The target was an HTH luxR-type domain-containing protein from Roseobacteraceae.

Target sequence: METISLNTFTPSHSNFVPVMAPGITPPDDLKPSLTRRETEVLTWVACGKSNGCIADILGISYHTVDTHIRRIMLKFDVVSRTTAAVKAAQLGMLPAV

Starting nanobody, numbered sequentially: QVQLQESGGGLVQPGGSLRLSCAASGSDFTIGIMGWYRQAPGKQRELVAAITRRGNAGYADSVKGRFTISRDNAKNTVYLQMNSLKPEDTAVYYCTALTLEDLRWYWGQGTQVTVSS

Structure prediction before any mutation:
Amino acid sequence: METISLNTFTPSHSNFVPVMAPGITPPDDLKPSLTRRETEVLTWVACGKSNGCIADILGISYHTVDTHIRRIMLKFDVVSRTTAAVKAAQLGMLPAV
Amino acid sequence: QVQLQESGGGLVQPGGSLRLSCAASGSDFTIGIMGWYRQAPGKQRELVAAITRRGNAGYADSVKGRFTISRDNAKNTVYLQMNSLKPEDTAVYYCTALTLEDLRWYWGQGTQVTVSS
């Protein structure tokens, strides 16, 4: 279920094309700076895990995962977590398998 | 705090067009992502389109090619141009915005769009 209240989350399966965001250096100049936790979250997004599954894997709340996803999307100037994961992988920002 | 005000909804015939607007107001805020959700009677709310501050946009498959999202950063306003409207597009359309300062999604009150002969 996609929900749009202040305290709810969208499902990970929305379809989007790439878009631009403010404040974070674009990939072609400098890659965005991710915290260790943001990198961990985005790595599991790249593996196809849902936000709920990521929360279970990392031992944190669903709300905390969603907050990390919001920051990540803003840092990469995208409207989807999947596009953020693709960009991060292309920039070599995620741990190798 | 941010307040969002939608406008431009109404009744339209199939194949017609509408343009929705949503203006953000308040103090000390920067809006990163703006977007539109919709909810039809008896259905779950769905994401329609979203756009970043730099103009990168995304659309749901069901509206791709028919709807165009745009924004005017100077006015803190997002627009949804809806063309080739179908009865299935009938819903309440909600504006949403994610602010950089508090990472919260803000919501408008919704505007009704009805596509009917």

Every structure and effect reported here came from computational prediction rather than measurement.

The first variant, R53V + R54F, replaced two CDR2 arginines of the binder: R53 had grazed target P22, and R54 had rested against target D77. The pair greatly weakened the predicted interaction, and no reliable pose emerged. Losing positive charge beside an aspartate was a plausible cause, though the swaps were not separated.

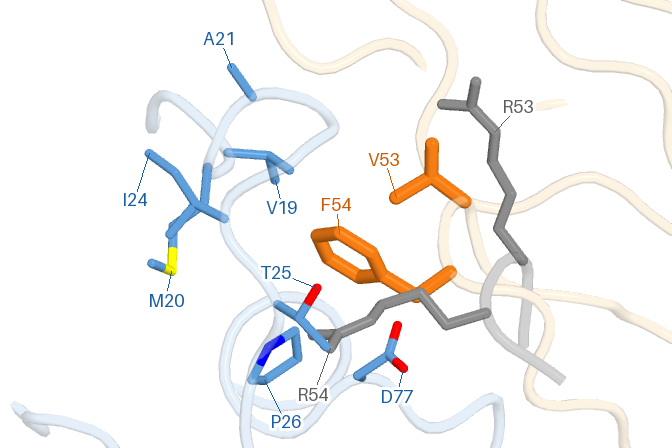
R53V + R54F near target A21 and D77, with old side chains gray, new ones orange and target residues blue. These views use one predicted model apiece and draw its polar contacts as dashes; only those that persist from model to model count as bonds in the text.

G32I + I33V altered CDR1, where G32 had lightly touched target P22 and L74, and I33 had packed against target L74 and V79. Taken together, the swaps appeared to strongly disfavor binding in the model, which could not place the nanobody with confidence. Isoleucine may have crowded position 32, or the shorter valine may have loosened the hydrophobic contact.

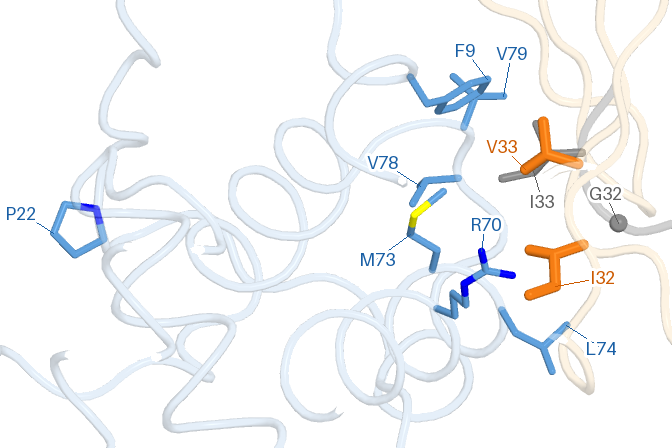
G32I + I33V with target P22, M73, L74 and V79.

I51A + T52D + G55D fell in CDR2. I51 had brushed target V79, T52 had hydrogen-bonded to target D77 and packed against D77 and V78, and G55 had lacked a steady contact. Relative to the incumbent, still the starting design, this variant was predicted to bind far worse. Its pose was uncertain, but an aspartate at 52 would be expected to repel D77.

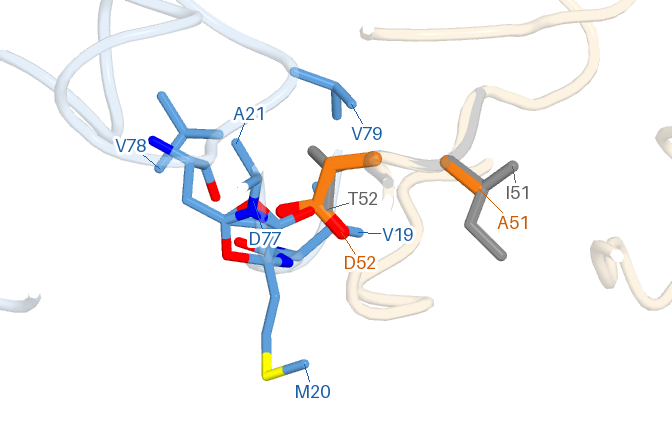
I51A + T52D, overlaid on the earlier pose, with target D77, V78 and V79.

In G58L + L98Q, the CDR2 glycine had skimmed target F16, V17, V19 and V79, and the CDR3 leucine had packed against target R70 and L74. Predicted affinity fell sharply, with no dependable pose. A polar amide may have suited the L74 surface poorly, although added bulk at 58 could also have contributed.

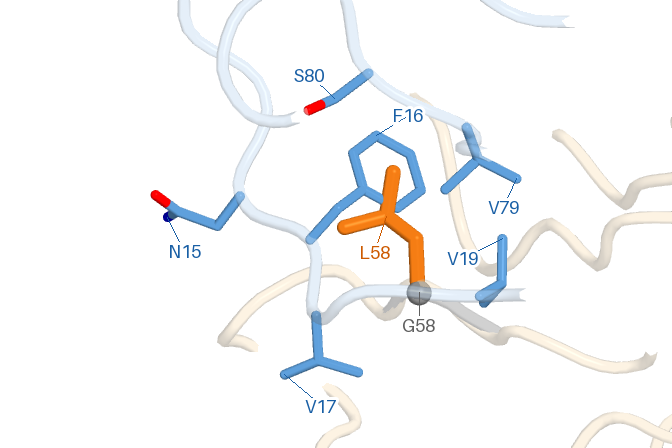
G58L, overlaid on the earlier pose, with target F16, V17, V19 and V79.

N56W + L98F replaced the same leucine along with CDR2's N56, which had hydrogen-bonded to both the side chain and backbone of target D77. The incumbent was predicted to remain much the better binder. No convincing complex formed, perhaps because tryptophan could not reproduce those bonds or because the aromatic rings fitted badly.

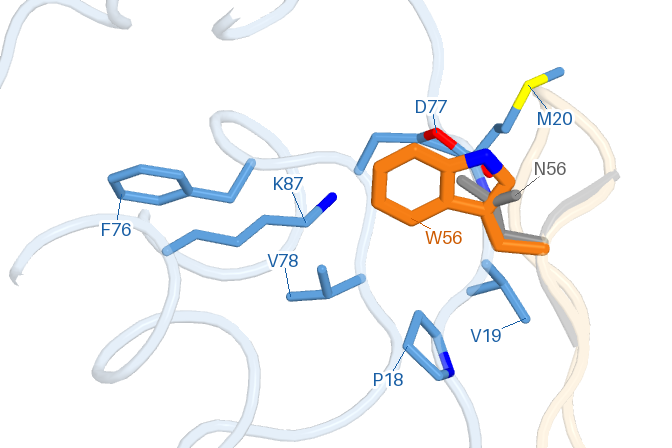
N56W, overlaid on the earlier pose, with target M20, D77 and V78.

N56G + L98M + R104E revisited both positions and changed CDR3's R104, which had only grazed target R70. The modelled complex was less tight than the incumbent's. In a shifted pose, M98 kept the leucine's contacts, E104 formed a salt bridge with target R70, and framework L47 gained target F9. G56 merely brushed target V79, so the lost D77 bonds may have outweighed these gains.

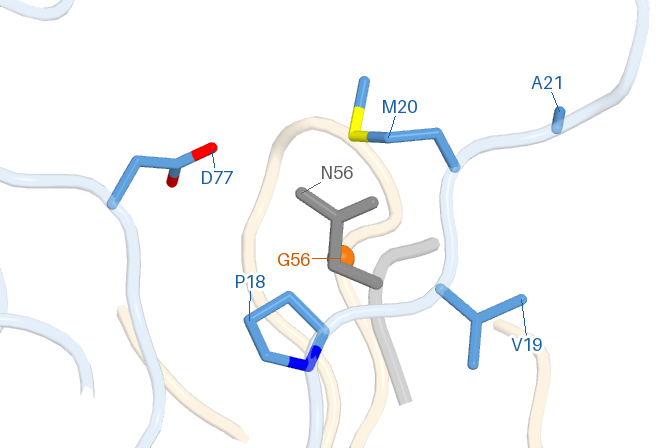
N56G with target V19, M20 and D77.

G32S added a small polar side chain where glycine had lain close to target P22 and L74. It weakened the predicted interaction. The pose moved, and serine retained only a faint contact with L74. Position 32 may have needed glycine's small size or backbone freedom.

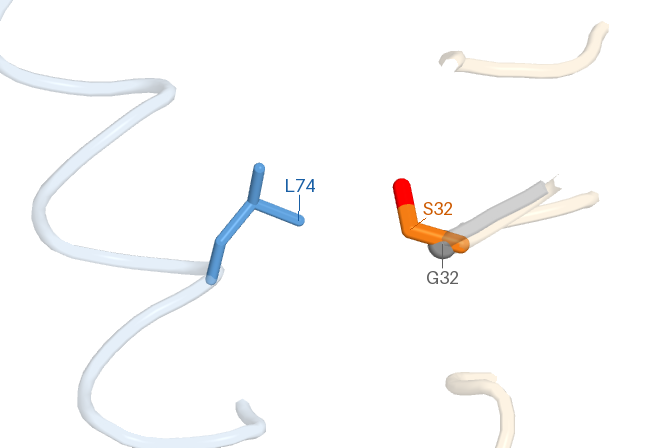
G32S beside target L74, with the old binder overlaid on the new pose.

R54E + Y59F reversed the charge resting against target D77 and removed the hydroxyl from a tyrosine that had brushed target F16 and V17. The combination appeared highly unfavorable to predicted binding and gave no trustworthy pose. Repulsion between E54 and D77 was the likelier explanation.

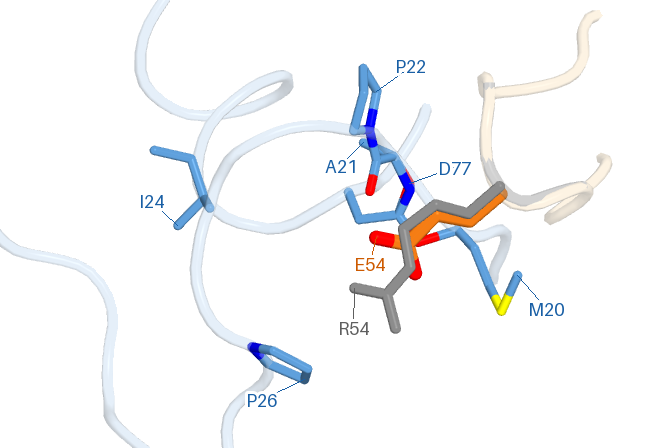
R54E, overlaid on the earlier pose, with target I24, P26 and D77.

N56Y + A57Y + Y59V replaced the asparagine bonded to target D77, an alanine grazing target P18 and V19, and the tyrosine near target F16 and V17. Against the incumbent, it was predicted to bind worse. The nanobody shifted: Y56 lay against target M20, Y57 packed along target V19 to A21 and made a backbone hydrogen bond with V19, and I33 gained target M73. These additions apparently did not make up for the D77 bonds.

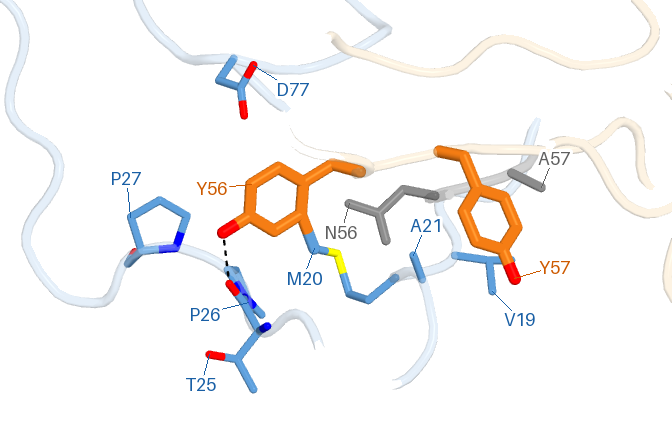
N56Y + A57Y with target V19, M20, A21 and D77.

T52K alone changed the threonine that had bonded to target D77 and packed against V78. Predicted affinity dropped steeply, and the pose was unresolved. Although its charge complemented D77, lysine was probably too long for a site that favored a short hydroxyl side chain.

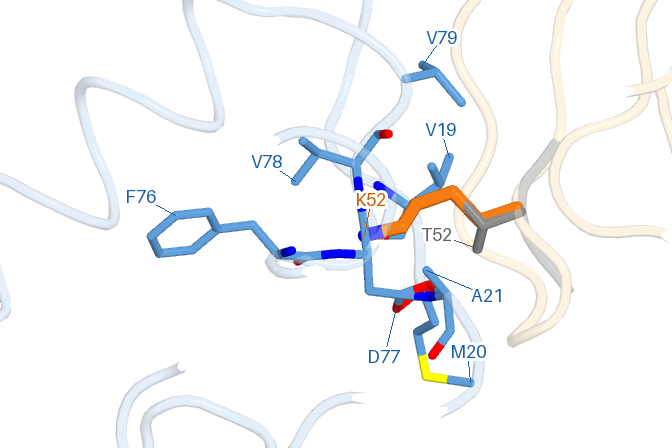
T52K, overlaid on the earlier pose, with target D77, V78 and V79.

I33K + R53M + L103M spanned all three CDRs. I33 had covered target L74 and V79, R53 had grazed target P22, and L103 had packed against target R71 while its backbone bonded to R70. The incumbent was expected to be by far the stronger binder. No reliable pose was found; placing a charge against the L74 and V79 patch was one likely cost.

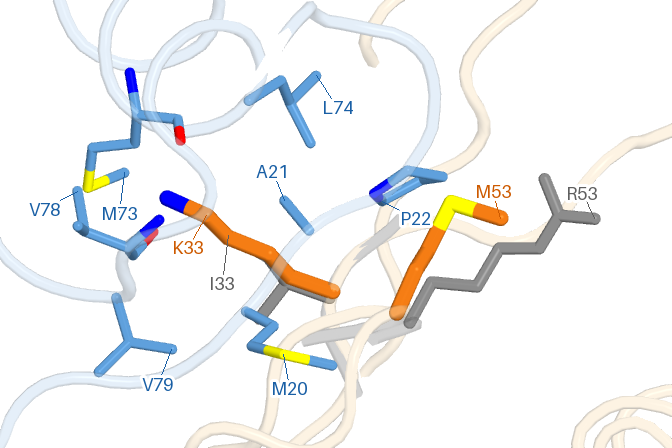
I33K + R53M, overlaid on the earlier pose, with target P22, L74 and V79.

L100E put an acid in place of a CDR3 leucine that had packed against target L74. The complex was predicted to be tighter, and this variant became the incumbent. E100 still packed against L74, while the pose shifted and I33 picked up target M73. No new polar bond appeared, so the contacts explained the gain only partly.

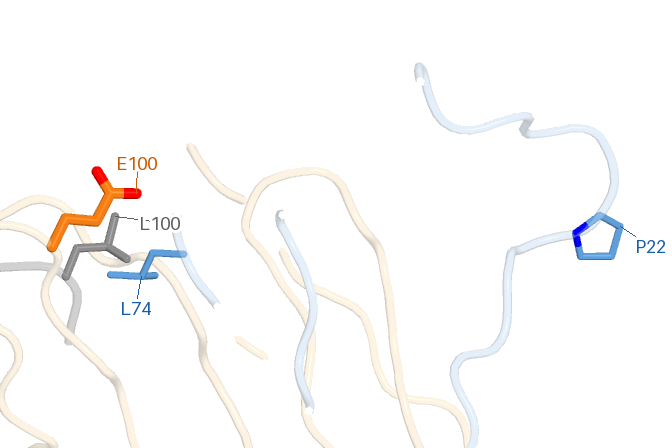
L100E with target P22 and L74.

A50M + W105N changed a CDR2 alanine seated on target V79 and a CDR3 tryptophan lying against target R70. The pair weakened the predicted interaction. In the altered pose M50 still met V79, but N105 scarcely reached R70. Losing a broad aromatic face against the arginine may have been responsible, though methionine's bulk was not excluded.

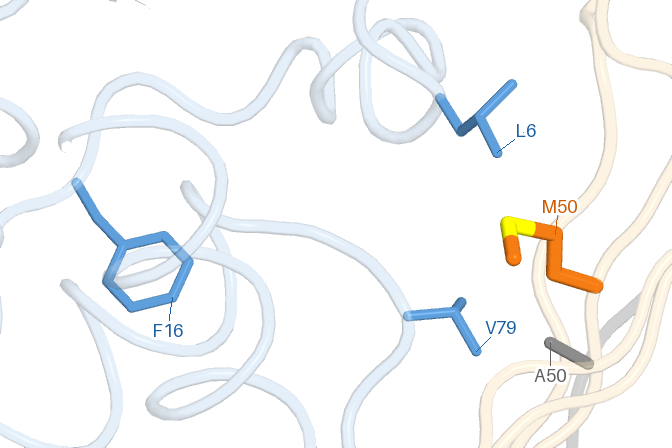
A50M with target L6, F16 and V79.

In G32R + L103Y + R104Q, G32 had grazed target L74, L103 had packed against target R70 and R71 with a backbone bond to R70, and R104 had brushed R70. As a set, the swaps appeared to strongly disfavor modelled binding. R32 gained a salt bridge to target D77 and a bond to the L74 backbone, and Y103 kept the R70 bond while packing against R71 and L74. However, the pose shifted, I33 lost target M73 and E100 lost L74, suggesting that the larger residues displaced useful packing.

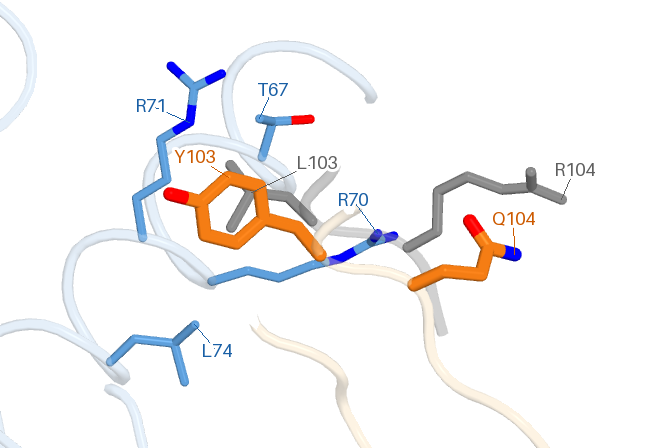
L103Y + R104Q with target T67, R70, R71 and L74.

G58W replaced a glycine that had lightly contacted target F16 and V79. Compared with the incumbent, it was predicted to bind worse. Tryptophan packed against V79 but gained no hydrogen bond, and accommodating its rigid ring may have forced the accompanying pose shift.

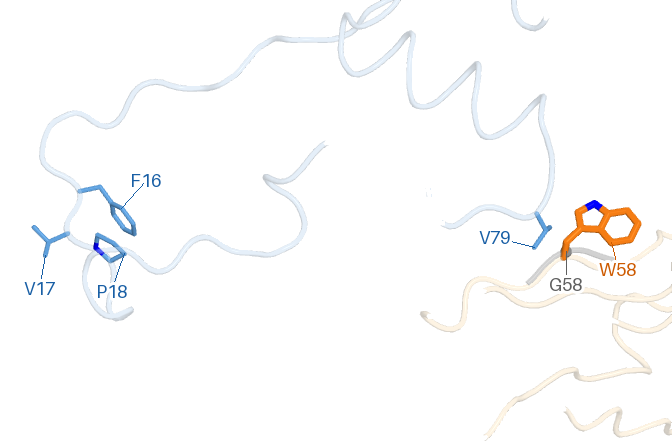
G58W with target F16, V17, P18 and V79.

T30I + G58E + E101Q changed that glycine together with a CDR1 threonine and a CDR3 glutamate, neither of which had steadily touched the target. Predicted affinity increased, and all three swaps entered the incumbent. E58 packed against target V79 and hydrogen-bonded to T83, Q101 bonded to the target P22 backbone, and I30 brushed target A21 to G23. With the pose shifted, R54 and E100 bonded to the backbones of target D28 and I24, respectively. This wider polar network probably helped, but no single swap could be credited.

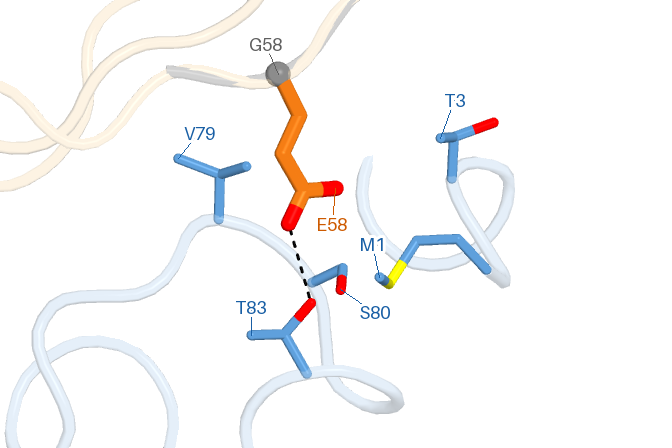
G58E with target V79, S80 and T83, with the old binder overlaid on the new pose.

I31L + T52S changed a CDR1 isoleucine without steady contacts and the threonine against target D77 and V78. The incumbent was predicted to be outperformed, and both swaps were kept. S52 preserved the threonine's contacts and added a bond to the D77 backbone. The backbones of R53 and R54 also bonded to D77, and R54 reached the target P26 backbone, although L103 stopped packing against target R70. Removing a methyl group may have let CDR2 settle closer; L31 made no steady contact but could have acted indirectly.

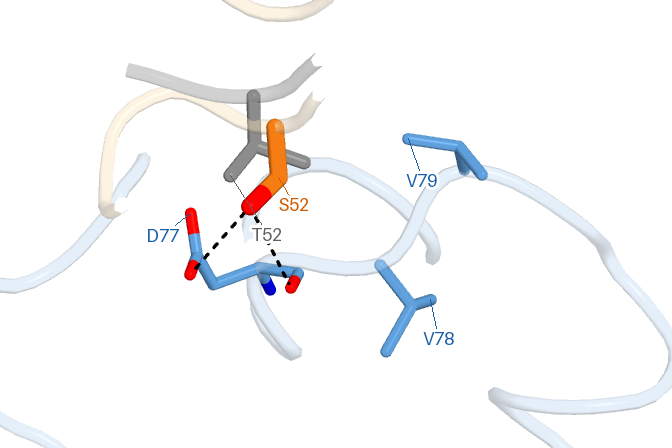
T52S with target D77, V78 and V79.

I30L exchanged an isoleucine that had skimmed target M20 to G23 for its isomer. The modelled complex was about as tight as that of the incumbent, which was retained. Leucine still brushed A21 to G23, suggesting that branching mattered little at this peripheral position.

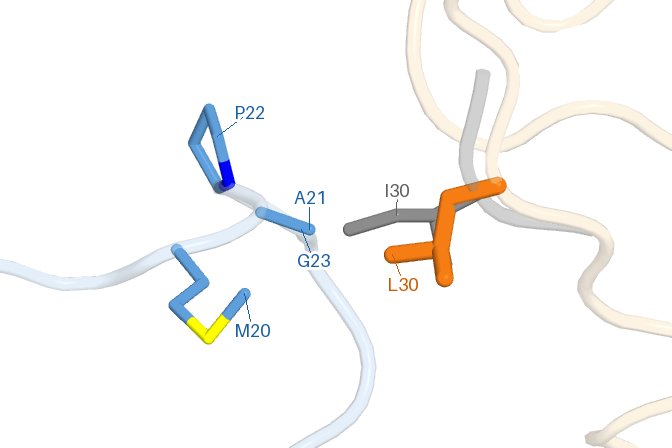
I30L with target M20, A21, P22 and G23.

The best design carried T30I + I31L + T52S + G58E + L100E + E101Q. It had a confidently modelled interface and was predicted to bind far better than the starting nanobody.

Final sequence: QVQLQESGGGLVQPGGSLRLSCAASGSDFILGIMGWYRQAPGKQRELVAAISRRGNAEYADSVKGRFTISRDNAKNTVYLQMNSLKPEDTAVYYCTALTEQDLRWYWGQGTQVTVSS

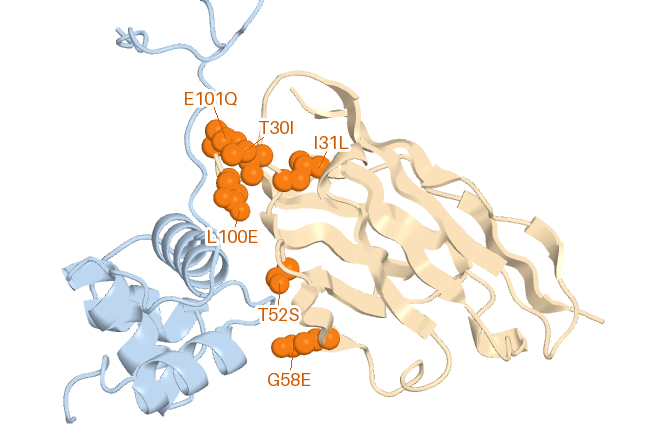
The final complex, with the target pale blue, the binder pale orange and side chains differing from the start as orange spheres.

Overall, the predictions favored a binder that surrounded target D77 with hydrogen bonds, using a short hydroxyl at 52, asparagine at 56 and the backbones of 53 and 54. In the final model, binder R54 also formed salt bridges with target D29 and D77. The target's M73, L74 and V79 patch suited aliphatic side chains, supplied by binder I33, A50 and L98, while target R70 and R71 were covered by binder L98, L103 and W105. At the edges, glutamates combined packing with hydrogen bonding: binder E58 reached target S80 and T83, and binder E100 reached target I24 and T25.

The predictions argued against replacing binder G32, or placing lysine at 52 or tryptophan at 58. Less directly, because those swaps came in groups, they disfavored acids at 52 or 54, loss of N56 or W105, and polar residues at 33 or 98. New contacts did not improve predicted binding in variants that gave up the D77 bonds or the packing around L74.